# Mutating an antibody against a nucleoside diphosphate kinase regulator

The target is a nucleoside diphosphate kinase regulator from Alphaproteobacteria, possibly just one domain of it.

Target sequence: MMNTQNQNPKNTEDPPVLLDATQMERLYGMAESLSVREPDVAEQLLNELNRAAVVAPGDLPHGVVTIGSSVTYFDETSQSEKTVTVVLPTDANIASQRISVLTPIGAALIGLAEGSAINWQTRNGEVRKLTITRVSPPGSDQV

The binder is an antibody Fv: VH: QVQLKQSDAELVKPGASVKISCKASGYSTTFIQIHWVKQKPEQGLDWIGYIRLRSGKSKYNEKFKDKVTLTADKSSSTASMHLNSLTSEDSAVYFCKRENNYYFYWGQGTTLTVSS VL: DILMTQSHKFMSTSVGDRVSITCKASQDIINPPAWYQQKPGRSPKVLIYSASNRYTGVPDRFTGSGSGTDFTLTISNVQSEDLTDYFCQQKDGFLLTFGVGTKLELK

Computed backbone of the complex, before any changes:
Amino acid sequence: MMNTQNQNPKNTEDPPVLLDATQMERLYGMAESLSVREPDVAEQLLNELNRAAVVAPGDLPHGVVTIGSSVTYFDETSQSEKTVTVVLPTDANIASQRISVLTPIGAALIGLAEGSAINWQTRNGEVRKLTITRVSPPGSDQV
Amino acid sequence: QVQLKQSDAELVKPGASVKISCKASGYSTTFIQIHWVKQKPEQGLDWIGYIRLRSGKSKYNEKFKDKVTLTADKSSSTASMHLNSLTSEDSAVYFCKRENNYYFYWGQGTTLTVSS
Amino acid sequence: DILMTQSHKFMSTSVGDRVSITCKASQDIINPPAWYQQKPGRSPKVLIYSASNRYTGVPDRFTGSGSGTDFTLTISNVQSEDLTDYFCQQKDGFLLTFGVGTKLELK
Repeated sequence: MMNTQNQNPKNTEDPPVLLDATQMERLYGMAESLSVREPDVAEQLLNELNRAAVVAPGDLPHGVVTIGSSVTYFDETSQSEKTVTVVLPTDANIASQRISVLTPIGAALIGLAEGSAINWQTRNGEVRKLTITRVSPPGSDQV
Repeated sequence: QVQLKQSDAELVKPGASVKISCKASGYSTTFIQIHWVKQKPEQGLDWIGYIRLRSGKSKYNEKFKDKVTLTADKSSSTASMHLNSLTSEDSAVYFCKRENNYYFYWGQGTTLTVSS
Repeated sequence: DILMTQSHKFMSTSVGDRVSITCKASQDIINPPAWYQQKPGRSPKVLIYSASNRYTGVPDRFTGSGSGTDFTLTISNVQSEDLTDYFCQQKDGFLLTFGVGTKLELK
């Protein structure tokens, strides 16, 4: 039986991105529906989704960021650690650290595993490096 | 794993048009974005553009915008490249390709020969 | 648009040598490049993705390195089957850019 650490070799610059088919369908449809009104947002999300390997529903390894996941990451630029929950836009609340998957950081996190590091680009072109130290998947503590 | 199979080599006359196809098969073909690349003999690779199989939305390298039209048939998971007003400069091997950070698939290439 | 420059179109080497092929981006890139090998009449085959990750089945004599704008494919202990073409590719959003390629030849 494969686990997340064996399936997703650690890579500080371009880690594997994994999504199950259900989440991929949801996120891809969201990006397509935004392409007229918010073309730059849609493009960024589609770029991240294009990086993904798609697995069957139920085959997504533990520790992979999905909608509802709580993600702890280290920002190498600010030298600080942050914890956010990646959510749908309607559930976003910055005060509660709930960020939309449509934000640059939310889109960059989706599909990544614990231990992954990524570079991402801010709206003004600055490249920043983040390391994911912990992922708490949604539904793992639900009944 | 996704496989890409391209249509056979073409021999056409100057001024004609041609269609080169690329059929994707395997798991999750719905989400595939097909890129097209031109390679002339002993030369490098030129990116032509891409098309999304699901939506048919495409983008072109400006260099090829007036030469190439990309289309997609979602039900058959097939992308097609249409080249118009052919000249000898269009003689090349054309590849379709798909990649993400995990899979890097190329079609076998389609040789186009434009000969008077 | 990001340009990928391979400064040597041809490089000479001998079987058993160590050779390094370079690729330089015109600006810092977020998506580190892939390296491809292409034999005459064949489709390109990926060797390295994300600058440094060896693709499945690729011999460990092929290594990739680099960051920012400067990237290197290194072939240790060159074999006769390695005497062919190599090029880098980067992706900026959905736009692909290829290096012009480096042909590795017998000295």

The site spans a helix carrying E25, Y28 and E32, a second helix ending at N50 and R51, and the stretch from A52 to A56 that follows. H: and L: mark the antibody's heavy and light chains, each numbered sequentially, and unprefixed residues are the target's. Every structure and effect here is predicted by computer, not measured.

## H:Y27→P/L:I30→Y

Problem: Explain what H:Y27→P/L:I30→Y does to predicted binding.

Solution: It impairs it severely, leaving no reliable pose. H:Y27 lies against V54, V55 and A56, while L:I30 grazes N119, Q121 and V127. Proline may sacrifice that packing and bend the loop, or the bulkier tyrosine may fit poorly. The working design stays.

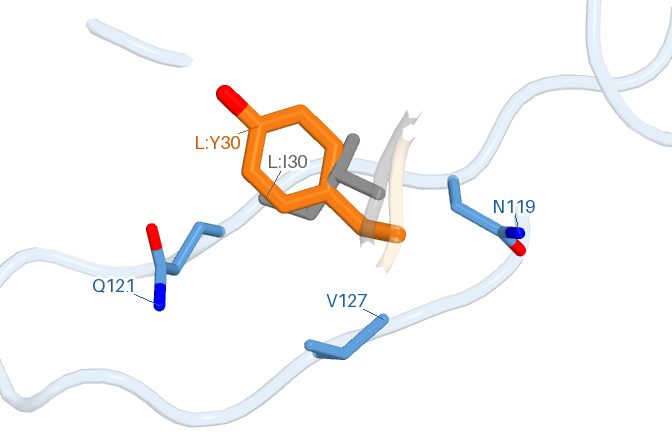
L:I30→Y overlaid on the earlier pose near N119, Q121 and V127, with the old side chain gray, the new one orange and target residues blue. Only one of the repeated predictions is pictured each time, with dashes for its possible hydrogen bonds; the discussion ignores those that don't recur across predictions.

## H:S28→N/H:N101→L/H:Y102→F

Problem: H:S28→N/H:N101→L/H:Y102→F should bind about as well as the working design. True or false?

Solution: False; it is predicted to bind far worse and is dropped. H:S28 touches V54, H:N101 hydrogen-bonds to D14, and H:Y102 has no stable contact. Leucine's side chain cannot hydrogen-bond, which may matter, but there is no trustworthy pose to inspect.

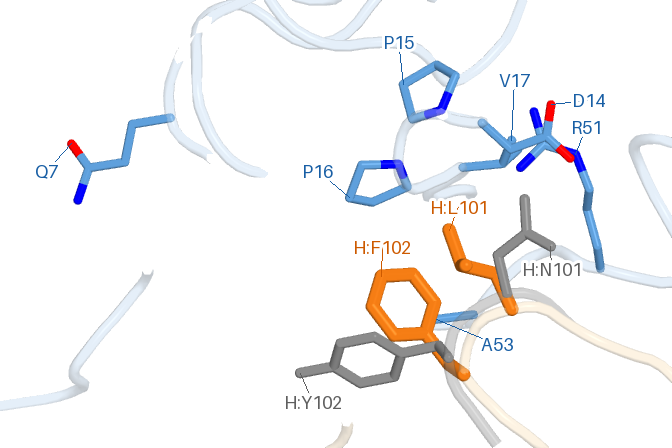
H:N101→L/H:Y102→F with D14, P16, V17 and R51.

## H:S28→G/H:I32→Y/L:D28→N

Problem: May I ask whether H:S28→G/H:I32→Y/L:D28→N is bad news for binding?

Solution: No, the prediction is good news, and this becomes the working design. Position H:28 gives up its V54 contact, and none of the new residues touches the target steadily. Instead the pose shifts: H:F31 reaches V54 and H:R98 bonds to the A52 backbone, while L:F94 leaves N50. The benefit seems indirect.

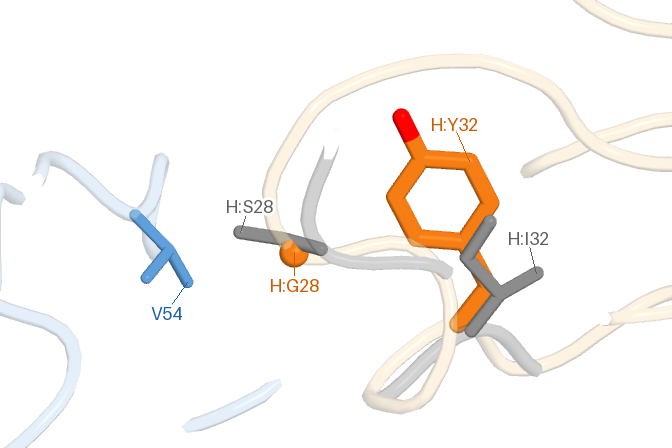
H:S28→G/H:I32→Y with V54.

## H:N100→T/H:N101→P/L:S52→R

Problem: Suppose someone swaps in H:N100→T/H:N101→P/L:S52→R. Is that an upgrade?

Solution: No, it is a large predicted downgrade with no dependable pose, so it is discarded. H:N100 bonds to the backbone of N50 and R51, H:N101 bonds to D14, and L:S52 only brushes E13. Shorter threonine and rigid proline plausibly disrupt the heavy loop's hydrogen bonds.

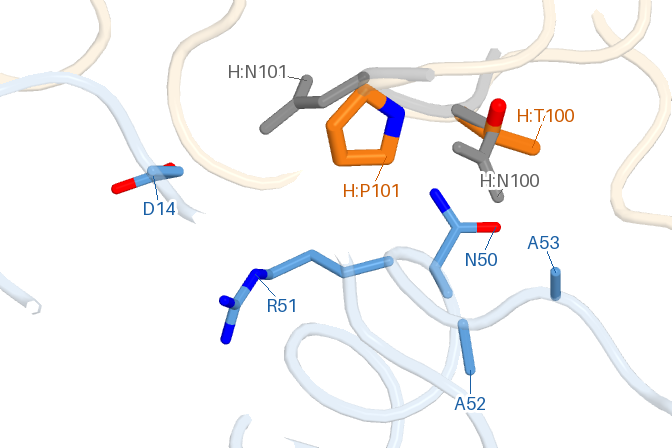
H:N100→T/H:N101→P overlaid on the earlier pose near D14, N50 and R51.

## H:T30→L/H:Y103→E

Problem: Quick check on H:T30→L/H:Y103→E: gain, loss or wash?

Solution: A predicted gain, and both mutations carry forward. H:L30 merely grazes Y28, and H:E103 keeps little of the tyrosine's packing on A53. The likelier explanation is a shift in pose that lets H:Y32 rest against N50 and bond to the backbone of A52 and V54. H:R98 loses its A52 bond, and L:F94 leaves E43.

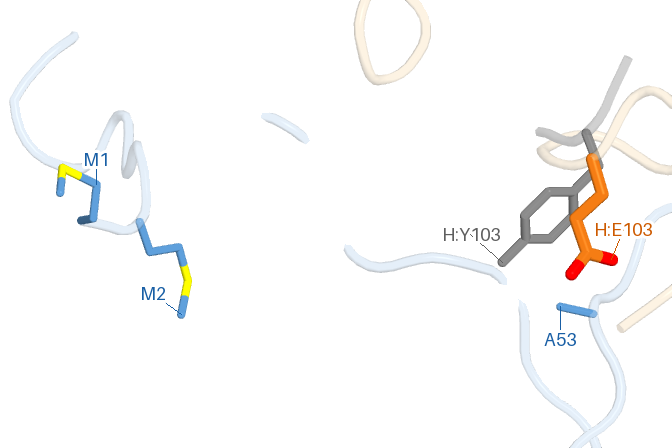
H:Y103→E with M1, M2 and A53.

## H:Y32→M/H:Y102→W

Problem: Explain how H:Y32→M/H:Y102→W affects modelled binding.

Solution: It weakens it greatly, and the working design stands. Methionine keeps none of H:Y32's contacts with N50, A52 and V54. H:Y102, by now nestled against P16 and V17, bonds to the V17 backbone; tryptophan touches P16 and A53 but loses that bond. The pose shifts, gaining bonds to N50 and D14 but losing others to N47 and R51. Tyrosine's pairing of ring and hydroxyl probably suits this exposed backbone.

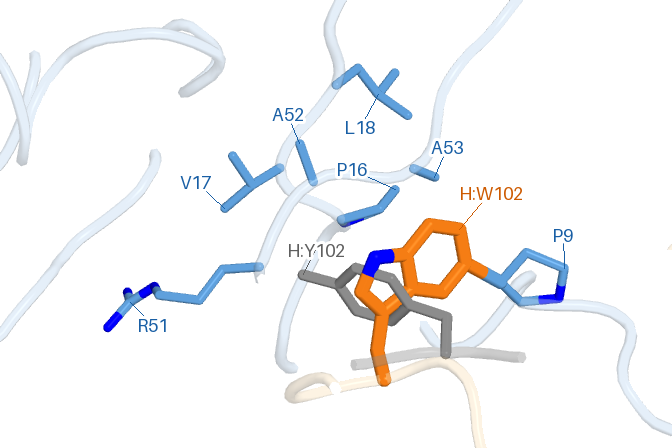
H:Y102→W with P16, V17 and A53.

## H:E99→D/H:N100→A/H:Y102→G

Problem: H:E99→D/H:N100→A/H:Y102→G and the working design should bind about equally. True or false?

Solution: False; the variant is expected to bind worse and is set aside. H:D99 preserves the backbone bond to N50. Alanine, however, loses H:N100's bond to A52 and most of its packing, and glycine abandons P16 and V17. H:Y32 also loses contacts as the pose moves. New contacts with D14, Y28 and E43 apparently cannot compensate.

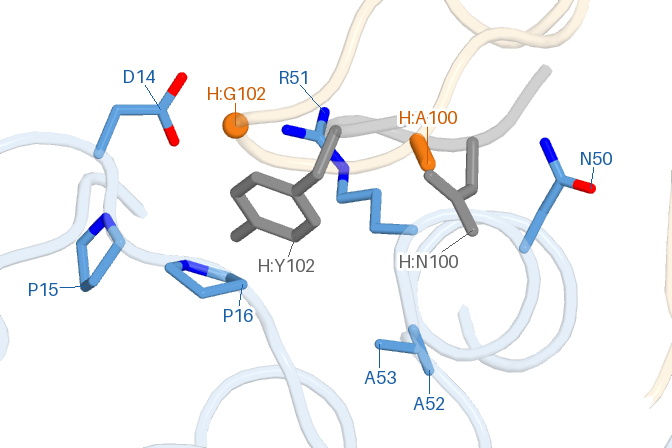
H:N100→A/H:Y102→G with P16, N50, R51 and A52.

## H:R54→E/H:N101→H

Problem: If you don't mind my asking, is H:R54→E/H:N101→H bad news?

Solution: Yes, very: predicted binding falls sharply, no convincing pose emerges, and neither mutation is kept. H:R54 forms salt bridges with E25 and E32 and leans on Y28, so glutamate would put a negative charge beside two others. Histidine may also disturb H:N101, which now packs against R51 and pairs with it backbone to backbone.

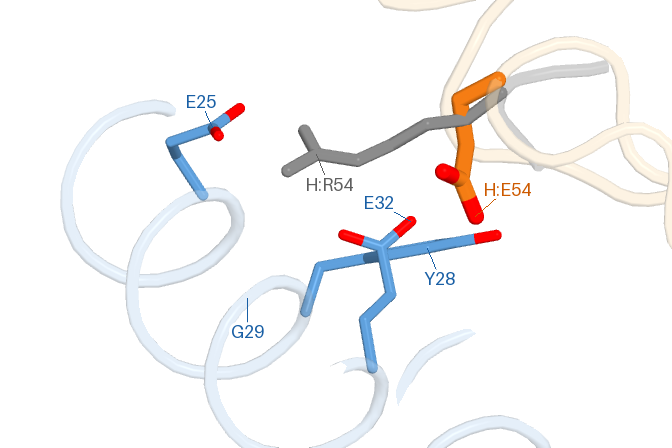
H:R54→E overlaid on the earlier pose near E25, Y28 and E32.

## H:R54→L/H:N101→V

Problem: Imagine making H:R54→L/H:N101→V. Would binding be upgraded?

Solution: No, the model gives a steep downgrade and no settled pose, so the variant is dropped. Leucine avoids repelling E25 and E32 but cannot form salt bridges, suggesting that the positive charge itself matters. Branched valine could equally be upsetting the backbone pairing with R51.

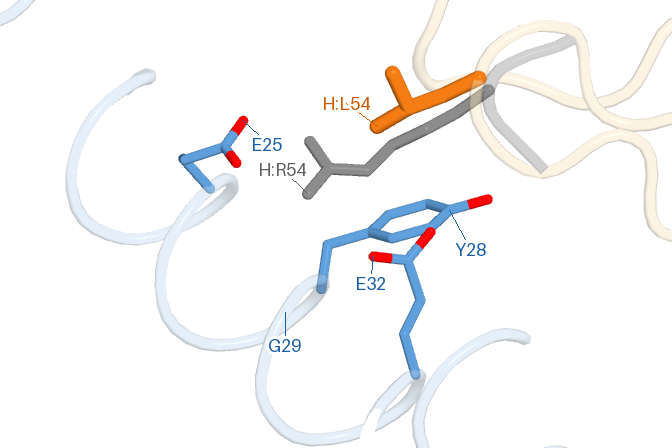
H:R54→L overlaid on the earlier pose near E25, Y28 and E32.

## H:F31→L/H:Q33→H/H:N101→W

Problem: A sanity check on H:F31→L/H:Q33→H/H:N101→W: gain, loss or wash?

Solution: A large predicted loss, so the working design remains. The antibody docks differently. H:F31 covers M24, E25, Y28 and V54, whereas leucine meets only E25. Position H:33 trades bonds to N47 and N50 for contacts with E25 and Y28, and H:101 moves from R51 to M24 and V54. These new contacts seem poor substitutes for the hydrogen bonds along the second helix.

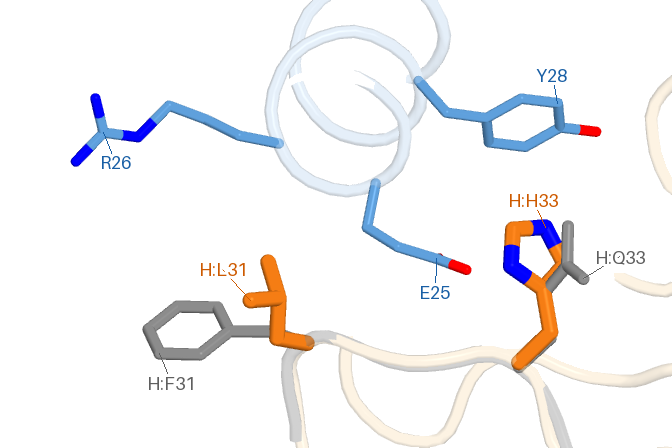
H:F31→L/H:Q33→H near E25 and Y28, with the old binder overlaid on the new pose.

## H:R54→S/H:N100→V

Problem: Explain the expected effect of H:R54→S/H:N100→V on binding.

Solution: It impairs it heavily, with no reliable pose, and is not kept. Serine is short and uncharged, a poor stand-in for arginine at E25 and E32. Valine lacks the amide that probably links H:N100 to the A52 backbone. Either change could be responsible.

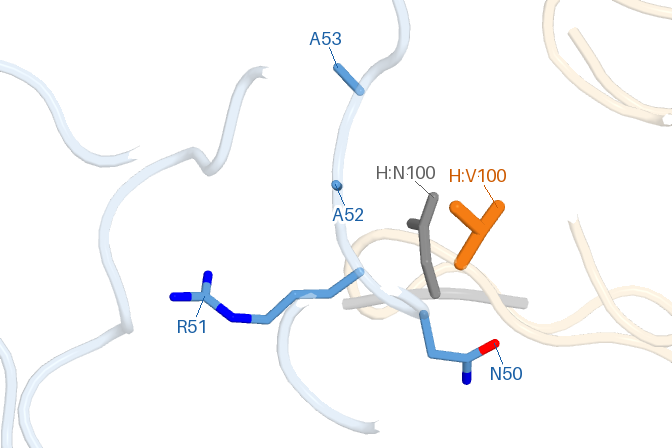
H:N100→V with N50, R51 and A52.

## H:G28→A/H:F31→Y

Problem: H:G28→A/H:F31→Y should roughly match the working design. True or false?

Solution: False; it is predicted to bind better and becomes the working design. Alanine's methyl group packs against V54, where glycine made no lasting contact. Tyrosine keeps the ring against M24, E25 and Y28 and adds a hydrogen bond to E25. Together these seem to outweigh the loss of position H:31's packing on V54 and H:Y32's bond to it.

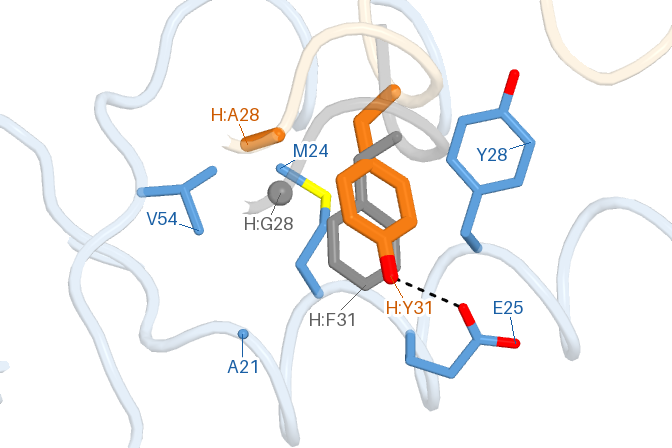
H:G28→A/H:F31→Y with M24, E25, Y28 and V54.

## H:Y31→F/H:R52→G

Problem: Might I ask whether H:Y31→F/H:R52→G is bad news?

Solution: Yes, predicted binding declines, and the variant is dropped. Phenylalanine keeps the ring packing and gains a backbone bond to N50, but loses the bond to E25. Glycine erases H:R52's salt bridge with E43, bond to N47 and packing on L46. The pose shifts, bringing L:F94 onto L46 but pulling H:Q33 off N47 and N50. The lost polar contacts are the likely cost.

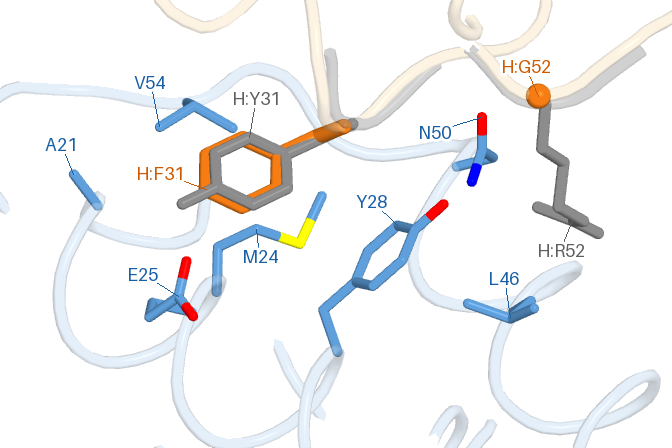
H:Y31→F/H:R52→G with E25, Y28, L46 and N50.

## L:N28→D/L:I30→S

Problem: Suppose L:N28→D/L:I30→S goes in. Is that an upgrade?

Solution: No, it is a predicted downgrade, and the working design holds. L:I30 packs against N119 and Q121 and makes a backbone bond to N119, while serine only skims N119 and V127. Aspartate loses L:N28's faint touch on V127, and L:F94 leaves N50. Serine is probably too small for this edge of the site.

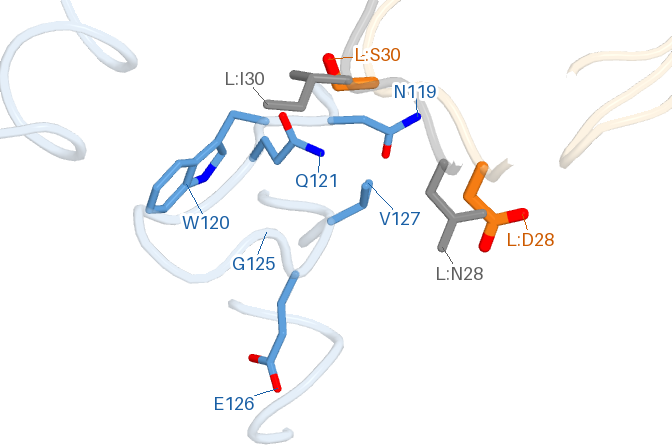
L:N28→D/L:I30→S with N119, Q121 and V127.

## What this target wants

The best design combines H:S28→A/H:T30→L/H:F31→Y/H:I32→Y/H:Y103→E/L:D28→N. It is predicted to bind far better than the starting antibody, with a confidently modelled interface.

Final sequence: VH: QVQLKQSDAELVKPGASVKISCKASGYATLYYQIHWVKQKPEQGLDWIGYIRLRSGKSKYNEKFKDKVTLTADKSSSTASMHLNSLTSEDSAVYFCKRENNYEFYWGQGTTLTVSS VL: DILMTQSHKFMSTSVGDRVSITCKASQNIINPPAWYQQKPGRSPKVLIYSASNRYTGVPDRFTGSGSGTDFTLTISNVQSEDLTDYFCQQKDGFLLTFGVGTKLELK

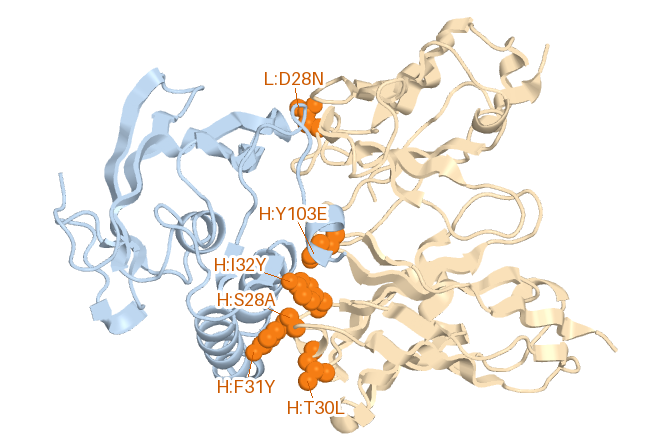
The final complex, with the target pale blue, the binder pale orange and side chains that differ from the start as orange spheres.

Because mutations always come in groups, each position's role is an inference. The predictions favor positive charge facing the target's glutamates: H:R54 at E25 and E32, and H:R52 at E43. They favor tyrosines that both pack and hydrogen-bond, with H:Y27 at V55, H:Y31 at E25, H:Y32 at A52 and H:Y102 at V17.

Along N47 to A52, they favor the amide-bearing residues H:Q33, H:N100 and H:N101. Modest nonpolar side chains suit the edges, with H:A28 on V54 and L:I30 against N119 and Q121.

The predictions argue against removing either arginine's charge, replacing H:N100 or H:N101, or giving up those aromatic rings. This target appears to want polar partners for its glutamates and exposed backbone, supported by close packing.